User: What is the target, and where does the antibody sit on it?

Advisor: It is a stress-response A/B barrel domain-containing protein from Stachybotrys, possibly just one domain of it. The site spans a helix and the following loop, a neighbouring loop and helix, and the C-terminal tail. Structures here are computed rather than measured, as is every verdict on whether a mutation strengthens, weakens or maintains binding.

User: The target sequence is MAVIHIVLFKFKAAVSQSHKSTFMSQLKALRMLPCVLDNLLFVGGPSITTPIEKSQGYEISLVSFHPDADALAAVTSTYLWPYKEDVVRFDFEVPEDDEEVLRGLARLWVKDTNA

The starting antibody Fv, our first reference, is VH: QVQLTESGPGLVAPSQSLSITCTVSGFSLTIFSVHWVRQPPGKGLEWLVVIGGVGVTAYNSALKSRLSISKDNSKSQVFLKMNSLQTDDTAMYYCARGNSLDYWGQGTTLTVSS VL: DIELTQSPATLSVTPGDSVSLSCRASQSIGKLLHWYQQKSHESPRLLIKYASTLESGIPSRFSGSGSGTDFTLSINSVETEDFGMYFCQQARILELTFGGGTKLEIK

Computed backbone of the complex, before any changes:
Amino acid sequence: MAVIHIVLFKFKAAVSQSHKSTFMSQLKALRMLPCVLDNLLFVGGPSITTPIEKSQGYEISLVSFHPDADALAAVTSTYLWPYKEDVVRFDFEVPEDDEEVLRGLARLWVKDTNA
Amino acid sequence: QVQLTESGPGLVAPSQSLSITCTVSGFSLTIFSVHWVRQPPGKGLEWLVVIGGVGVTAYNSALKSRLSISKDNSKSQVFLKMNSLQTDDTAMYYCARGNSLDYWGQGTTLTVSS
Amino acid sequence: DIELTQSPATLSVTPGDSVSLSCRASQSIGKLLHWYQQKSHESPRLLIKYASTLESGIPSRFSGSGSGTDFTLSINSVETEDFGMYFCQQARILELTFGGGTKLEIK
């Protein structure tokens, strides 16, 4: 079962925008890890939610795709653990009837990102 | 269409350096990682190095002191350099895309011989 | 380092036979294993990713199974175009490693 990994990050007021930008680049570097399904890892922020209060202060998001729970554990045990202070994490298995949708998304993403 | 094409010098003397280029099309180097893999004649595959979309690299630890990888995103090119070549570096050198190595170039042969 | 041991080293078969190729990892890699085919004078070609997911464009006679340390590539009714080398590759951690390969040859 493929697994979707969702993490939202909240920062203390003293954290600079430069630090946040560096953190986003470090998260994007995880995309090349072999346990990330087909390089499917997305980093986003700031939130565009309206009203912004619904984001509850979370400013950066990571969404990544993994072939199974063991693959997800390889990421979390190796690379993200030291930085998970003030985070919300939600992981789930892709339902069986949605797996073809995921494969279709991966094919479409490759076509749309081709230069 | 996703394509990768290796180009290199073909023949190099021992102790010299290898420089080979992987030219890619049909995908963005800012998104997809590129790996280098070599295959000595009649032997198996040996992974050498990867460069990711944001430029982070990882190397085969046995070869790390002699390898470097870089890229030019705007030219869609990835560069492999290997120093201090020896005859046992003779191999086919491939570049390949992504976490599953789903597309490979045709390879370029390097012969290290005096 | 995660070592991969492929067996047998060579498998001689007649077209139409069904075969299985083995790959064993020195430690658990979950389902993080890929299979590649390499025909003579060609580049490797991805067949199966993540142990059991058939790559787009690969014939359905190919299938993969296993998890943890023991993995199998199966070819149902071998065709003449299937002869060549088959490599497994672990995808749990960098640095990546390949198995030594299995040669599938005509009997």

Numbering is sequential along each chain. Antibody residues are marked VH or VL, and unmarked residues are the target's.

VH Val54, in CDR-H2, rests against Lys28 and Ala29. Would VH Val54 to Trp make a stronger or weaker candidate?

Advisor: Much weaker, the predictions suggest. The design cannot be placed reliably on the target, so its contacts are unknown. The bulky indole may not fit where valine lies against the helix.

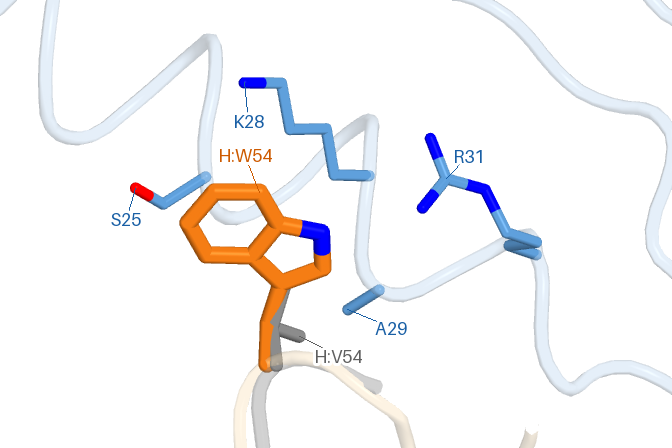
VH Val54 to Trp near Ser25, Lys28, Ala29 and Arg31, with the old side chain gray, the new one orange and target residues blue. Each close-up shows one of several predicted models, with close polar atoms joined by dashes; the text counts only contacts that most of the models share.

User: VH Ser100, in CDR-H3, grazes Asp38. Classify VH Ser100 to Tyr as affinity-enhancing, affinity-reducing or neutral.

Advisor: Affinity-reducing, as predicted. The tyrosine hydrogen-bonds to Asp38 and VL Arg92 reaches Ala74, but CDR-H1 loses Trp109 and VH Asn99 loses Met32. Accommodating the ring probably shifts the antibody, costing more than it gains.

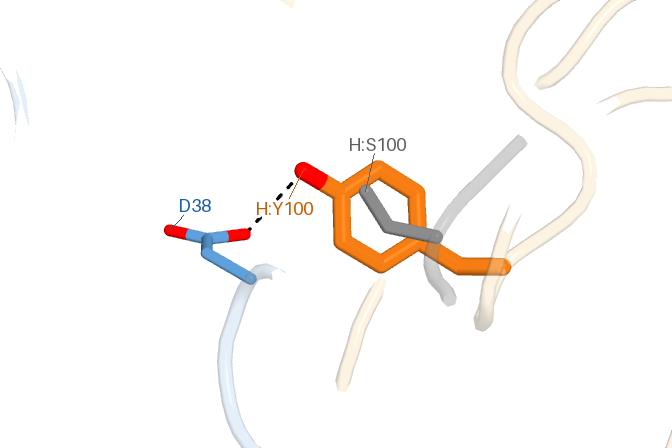
VH Ser100 to Tyr beside Asp38.

User: VH Val56, in CDR-H2, lies against Ala29 and Met32. Is binding predicted to be better with VH Val56 to Asn?

Advisor: Yes, better. Asparagine keeps both contacts and adds a hydrogen bond to the Ala29 backbone. Its amide likely satisfies an exposed backbone group near the helix end, which valine cannot do. This design becomes the reference.

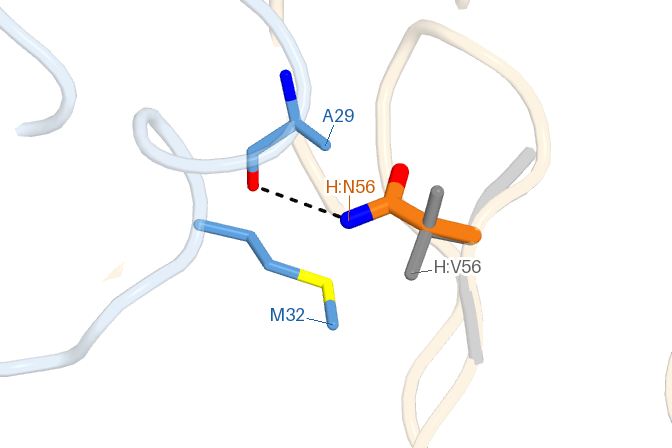
VH Val56 to Asn beside Ala29 and Met32.

User: Next come VH Phe32 to Pro, VH Asn99 to Leu and VH Tyr103 to Phe together. The phenylalanine, in CDR-H1, contacts Asn39, Trp109 and Val110. In CDR-H3, the asparagine hydrogen-bonds along the stretch from Arg31 to Asn39, while the tyrosine has no lasting contact. Stronger or weaker?

Advisor: Much weaker, by prediction. VH Pro32 only skims Asn39, VH Leu99 meets Asp38, Asn39 and Val110 without hydrogen bonds, and VH Phe103 stays clear. Losing the polar network is a plausible cause, but no mutation is isolated.

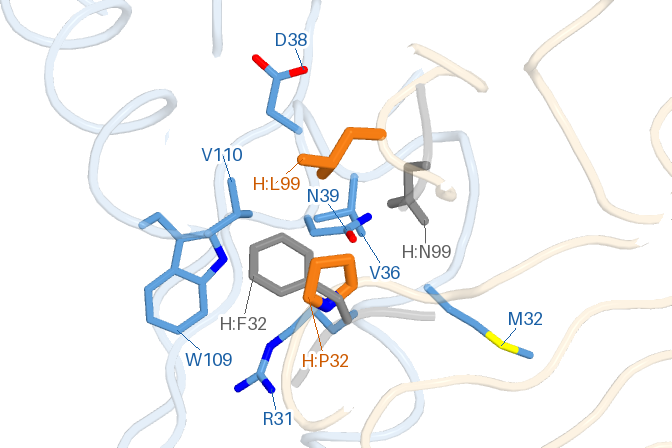
VH Asn99 to Leu and VH Phe32 to Pro, with Arg31, Val36, Asn39 and Trp109.

User: VH Gly26, in CDR-H1, makes no consistent contact. How would you classify VH Gly26 to His?

Advisor: Computationally neutral. Histidine brushes Asp112, Thr113 and Asn114, apparently too lightly to matter. The reference stands.

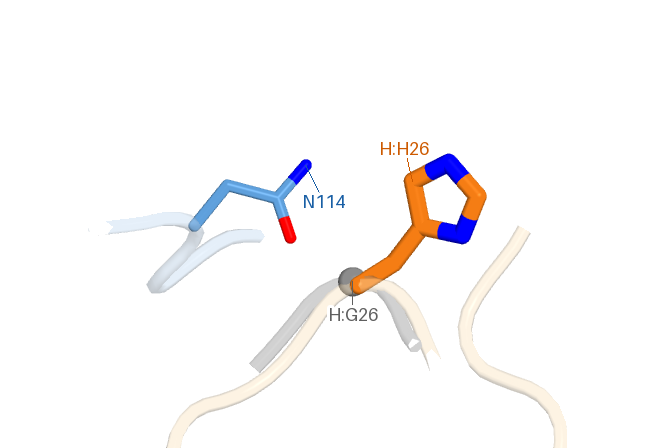
VH Gly26 to His near Asn114.

User: VH Ser33, in CDR-H1, hydrogen-bonds to Asn39. Does VH Ser33 to Asp give better predicted binding?

Advisor: Yes, it does. Aspartate keeps that bond and also reaches Met32. VH Asn99 adjusts, dropping its bond to the Arg31 backbone and trading another with Asn39 for one to that residue's backbone. A carboxylate accepts hydrogen bonds well, which probably suits the Asn39 amide. This is the new reference.

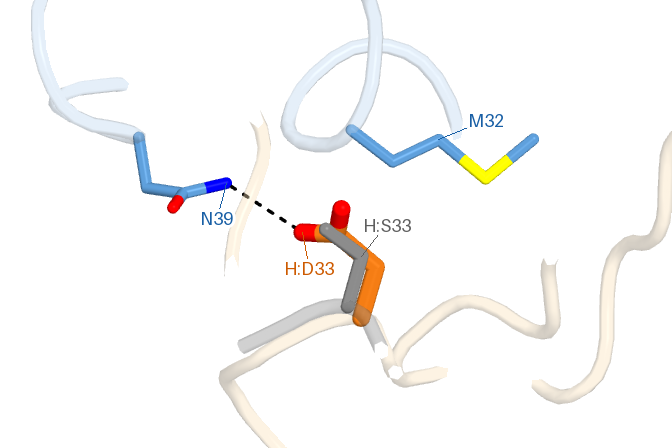
VH Ser33 to Asp with Met32 and Asn39.

User: In this reference, VH Gly26 just brushes Asn114. Would VH Gly26 to His be stronger or weaker here?

Advisor: Neither; it seems equivalent in the predictions. Histidine makes only glancing contact with Asn114 and Ala115, at the tail's tip, and is not kept.

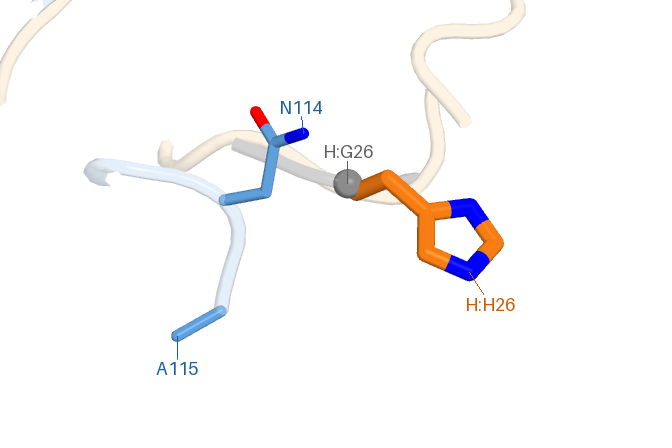
VH Gly26 to His near Asn114 and Ala115.

User: VH Gly52, in CDR-H2, lightly touches Met32. Which class does VH Gly52 to Pro fall into?

Advisor: It is predicted to be strongly affinity-reducing. Proline and VL Leu94 settle against Met32, but VH Val54 slides from Ala29 toward Ser25, and VH Asn56 loses Ala29, hydrogen bond included. The rigid ring probably reshapes a loop that relies on glycine's flexibility.

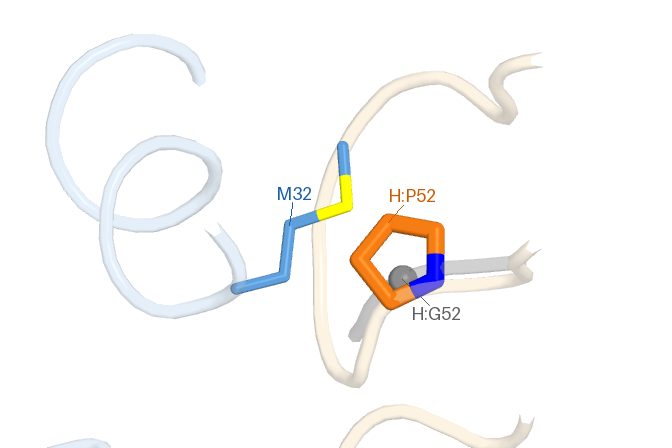
VH Gly52 to Pro beside Met32.

User: VH Gly55, in the same loop, has no regular target partner. Is binding expected to improve with VH Gly55 to Asp?

Advisor: No, it stays about the same. Aspartate finds no partner either, and presumably faces solvent. The reference is unchanged.

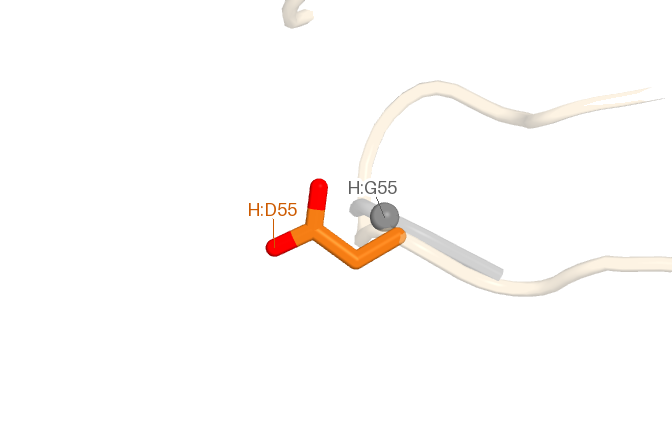
VH Gly55 to Asp, with no target residue close enough to draw.

User: Now combine VH Gly26 to His, VH Phe32 to Ile and VH Gly55 to Asp. Beforehand, the first grazes Asn114, the second contacts Asn39 and Thr113, and the third is off the target. A stronger or weaker candidate?

Advisor: Stronger, as modelled. VH His26 forms a backbone-to-backbone hydrogen bond with Lys111 and leans on Thr113, VH Ile32 meets Asn39 and Trp109, and VH Asp55 stays free. VH Val2 also gains Val110, and the VH Ile31 backbone bonds to Arg31.

The histidine and aspartate are each neutral alone, so the smaller isoleucine may let the tail settle closer. It is never tested alone, however, and the gain may need the combination. All three carry forward in the reference.

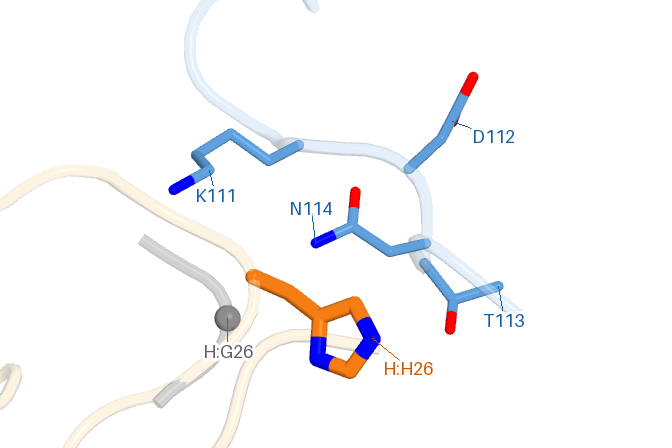
VH Gly26 to His alongside Lys111, Asp112, Thr113 and Asn114.

User: VH Ile32 contacts Asn39 and Trp109, VH Ala58 skims Met32, and VL Ile93, in CDR-L3, skims Pro34. Classify VH Ile32 to Tyr with VH Ala58 to Val and VL Ile93 to Leu.

Advisor: Affinity-reducing, the predictions say. The tyrosine keeps Asn39 but loses Trp109, while the other two remain marginal. VL Leu94 gains Leu33, but the Val110 contact and the bonds to Lys111 and Arg31 disappear. The ring may displace the tail, though the mutations cannot be separated.

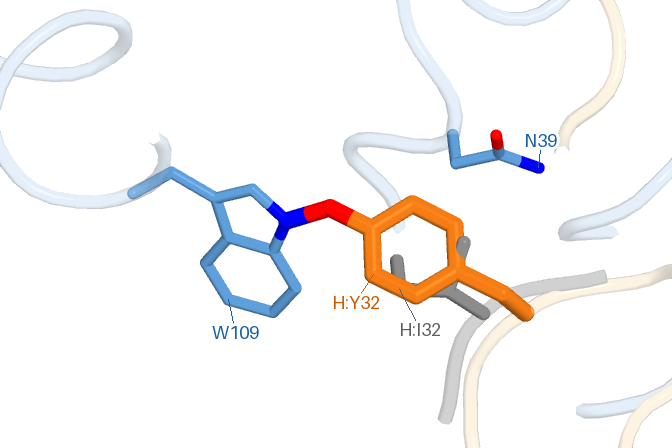
VH Ile32 to Tyr with Asn39 and Trp109.

User: VH Asn99 hydrogen-bonds to the backbones of Leu33, Val36 and Asn39, and touches Met32 and Pro34. Is predicted binding better with VH Asn99 to Ser?

Advisor: No, worse. Only the bond from its own backbone to Asn39 survives, and the Val110 and Lys111 contacts go too. Serine is polar but probably too short to bridge the loop as an amide does.

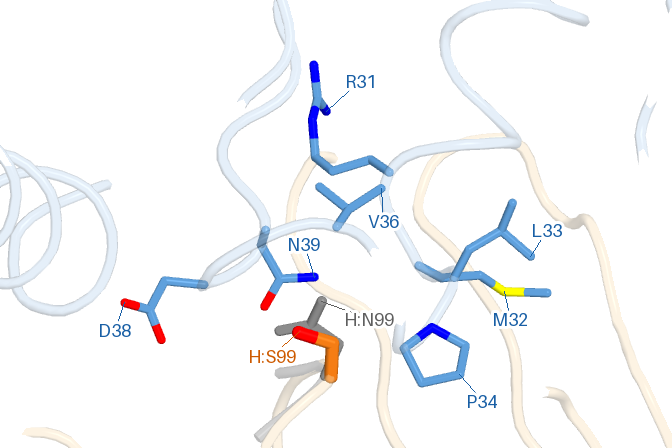
VH Asn99 to Ser by the loop containing Leu33, Pro34, Val36 and Asn39.

User: VL Lys31, in CDR-L1, bonds to the Pro67 backbone and touches Asp68. In CDR-L3, VL Ala91 grazes Pro34 and Cys35, and VL Leu94 sits against Pro34. Would VL Lys31 to Arg, VL Ala91 to Ser and VL Leu94 to Tyr together be stronger or weaker?

Advisor: Weaker, the predictions indicate. Arginine keeps the Pro67 bond and forms a salt bridge with Asp68, serine bonds to the Pro34 backbone, and tyrosine to the Met32 backbone. Yet VH loses Val110 and Lys111. The local gains may tilt the antibody away from the tail, with no single mutation clearly responsible.

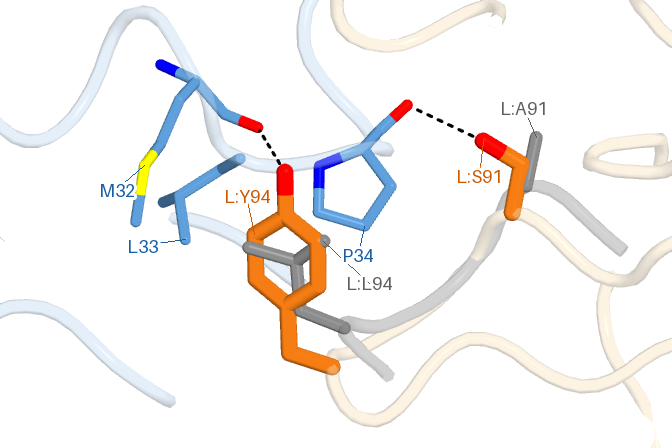
VL Leu94 to Tyr and VL Ala91 to Ser near Met32, Leu33 and Pro34.

User: VL Arg92, in CDR-L3, brushes Pro34, Cys35 and Ala74. How does VL Arg92 to Ala classify?

Advisor: Neutral, by prediction. Alanine still grazes Pro34 and Cys35, and VH Ser25 picks up Asn114. The long, charged side chain apparently contributes little. The reference holds.

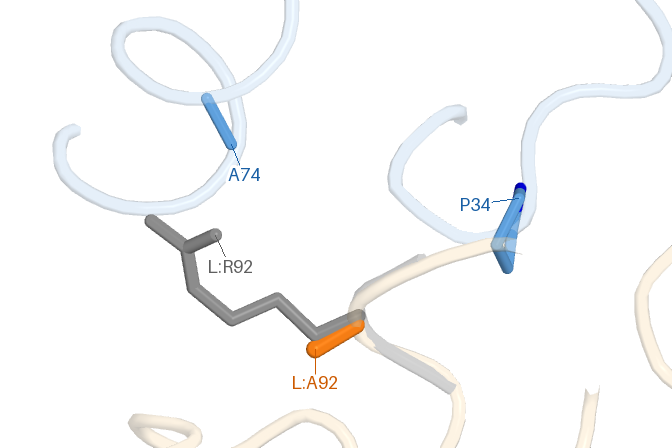
VL Arg92 to Ala near Pro34 and Ala74.

User: Back to VH Asn99 and its bonds to Leu33, Val36 and Asn39. Does VH Asn99 to Ala improve modelled binding?

Advisor: No, it worsens it. Like serine, alanine retains only its backbone bond to Asn39, and VH Val2 loses Val110. Both results suggest that the amide's reach and hydrogen bonding anchor this loop.

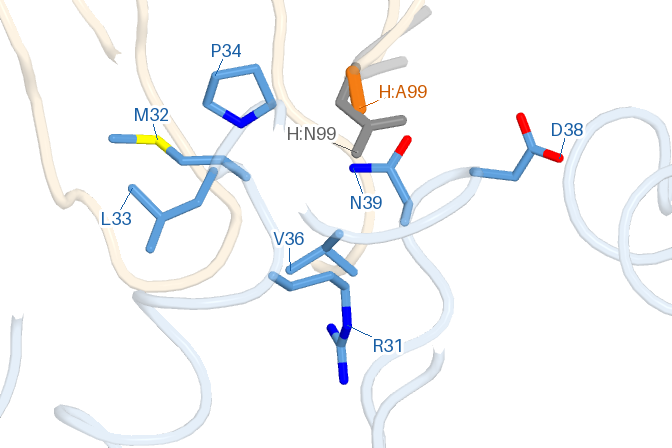
VH Asn99 to Ala facing Leu33, Pro34, Val36 and Asn39.

User: VH Ala58 lightly touches Met32 and VL Ile93 lightly touches Pro34, while VL Leu96 rests on Pro34. Stronger or weaker with VH Ala58 to Tyr, VL Ile93 to Val and VL Leu96 to Met?

Advisor: Neither; the predictions look equivalent. The tyrosine and methionine make no lasting contact, and the valine still skims Pro34. VL Leu94 gains Leu33 as VH Asn99 loses Met32. These positions seem tolerant, unless their effects cancel. The reference stays.

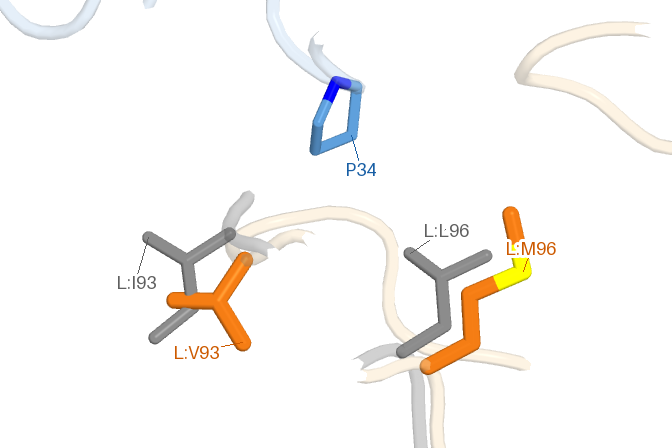
VL Ile93 to Val and VL Leu96 to Met around Pro34.

User: VH His26 holds Lys111 and Thr113, VH Ile32 contacts Asn39 and Trp109, and VL Leu94 contacts Pro34. Classify VH His26 to Tyr with VH Ile32 to Pro and VL Leu94 to Gln.

Advisor: Affinity-reducing, as computed. All three new residues make only faint contacts: tyrosine with Lys111 and Asp112, proline with Asn39 and Val110, and glutamine with Met32 through Pro34. VH Val2 loses Val110 and VH Ile31 loses Arg31. CDR-H1's grip appears to loosen, but blame cannot be divided.

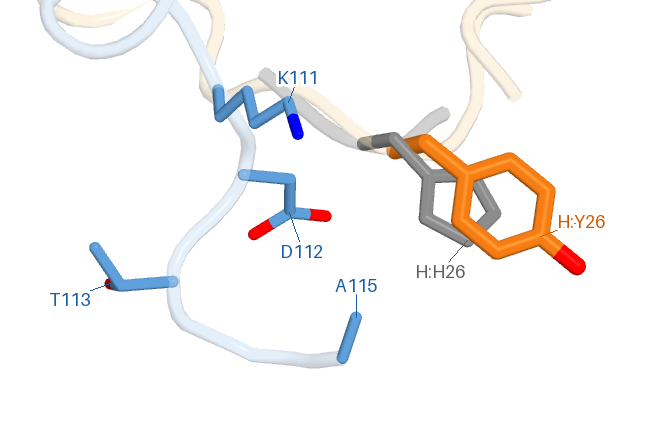
VH His26 to Tyr near Lys111, Asp112, Thr113 and Ala115.

User: VL Tyr50, in CDR-L2, lies against Leu37 and Pro67 and bonds to the Asp38 backbone. Is binding predicted to be better with VL Tyr50 to Gly?

Advisor: No, worse. Glycine makes none of those contacts, VL Leu32 loses Cys35, and VH loses Val110 and Lys111. Tyrosine likely suits this spot by offering a ring for the nonpolar patch and a hydroxyl for the backbone.

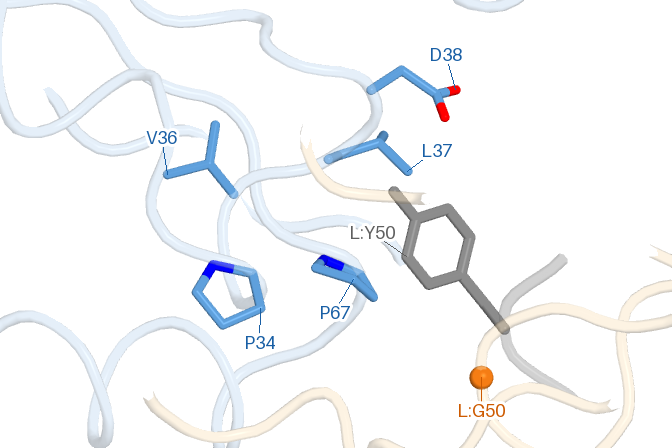
VL Tyr50 to Gly near Leu37, Asp38 and Pro67.

User: Which design is best overall?

Advisor: The one carrying VH Gly26 to His, VH Phe32 to Ile, VH Ser33 to Asp, VH Gly55 to Asp and VH Val56 to Asn, with VL unchanged. It is predicted to bind far better than the start, through a confidently modelled interface.

Its sequence is VH: QVQLTESGPGLVAPSQSLSITCTVSHFSLTIIDVHWVRQPPGKGLEWLVVIGGVDNTAYNSALKSRLSISKDNSKSQVFLKMNSLQTDDTAMYYCARGNSLDYWGQGTTLTVSS VL: DIELTQSPATLSVTPGDSVSLSCRASQSIGKLLHWYQQKSHESPRLLIKYASTLESGIPSRFSGSGSGTDFTLSINSVETEDFGMYFCQQARILELTFGGGTKLEIK

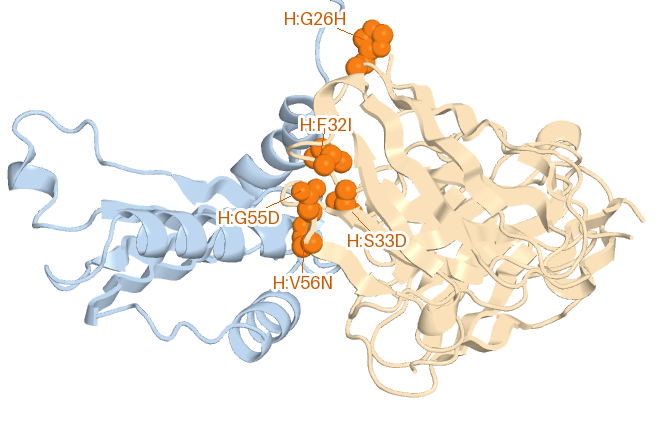
The whole final complex, with the target pale blue, the antibody pale orange and side chains that differ from the start as orange spheres.

User: What does this target want from a binder?

Advisor: The predictions favor compact polar side chains at the centre: VH Asn99 bonding to the backbone between Leu33 and Asn39, VH Asp33 engaging Asn39, and VH Asn56 bonding to the Ala29 backbone.

Around them, they favor nonpolar contact: VH Val54 on the helix, VH Val50 at Met32, VL Leu94 at Pro34, VL Leu32 at Cys35 and Pro67, and VL Tyr50 over Leu37 and Pro67. VL Lys49 pairs with Asp38, though it is never varied. The tail is held by VH Val2, VH His26, VH Ile31 and VH Ile32, with support for the histidine and VH Ile32 only as part of a combination.

They disfavor large rings at VH positions 54 and 100, proline at VH position 52, and stripping down VH Asn99 or VL Tyr50. Extra hydrogen bonds are not expected to help if they cost the antibody its hold on the tail.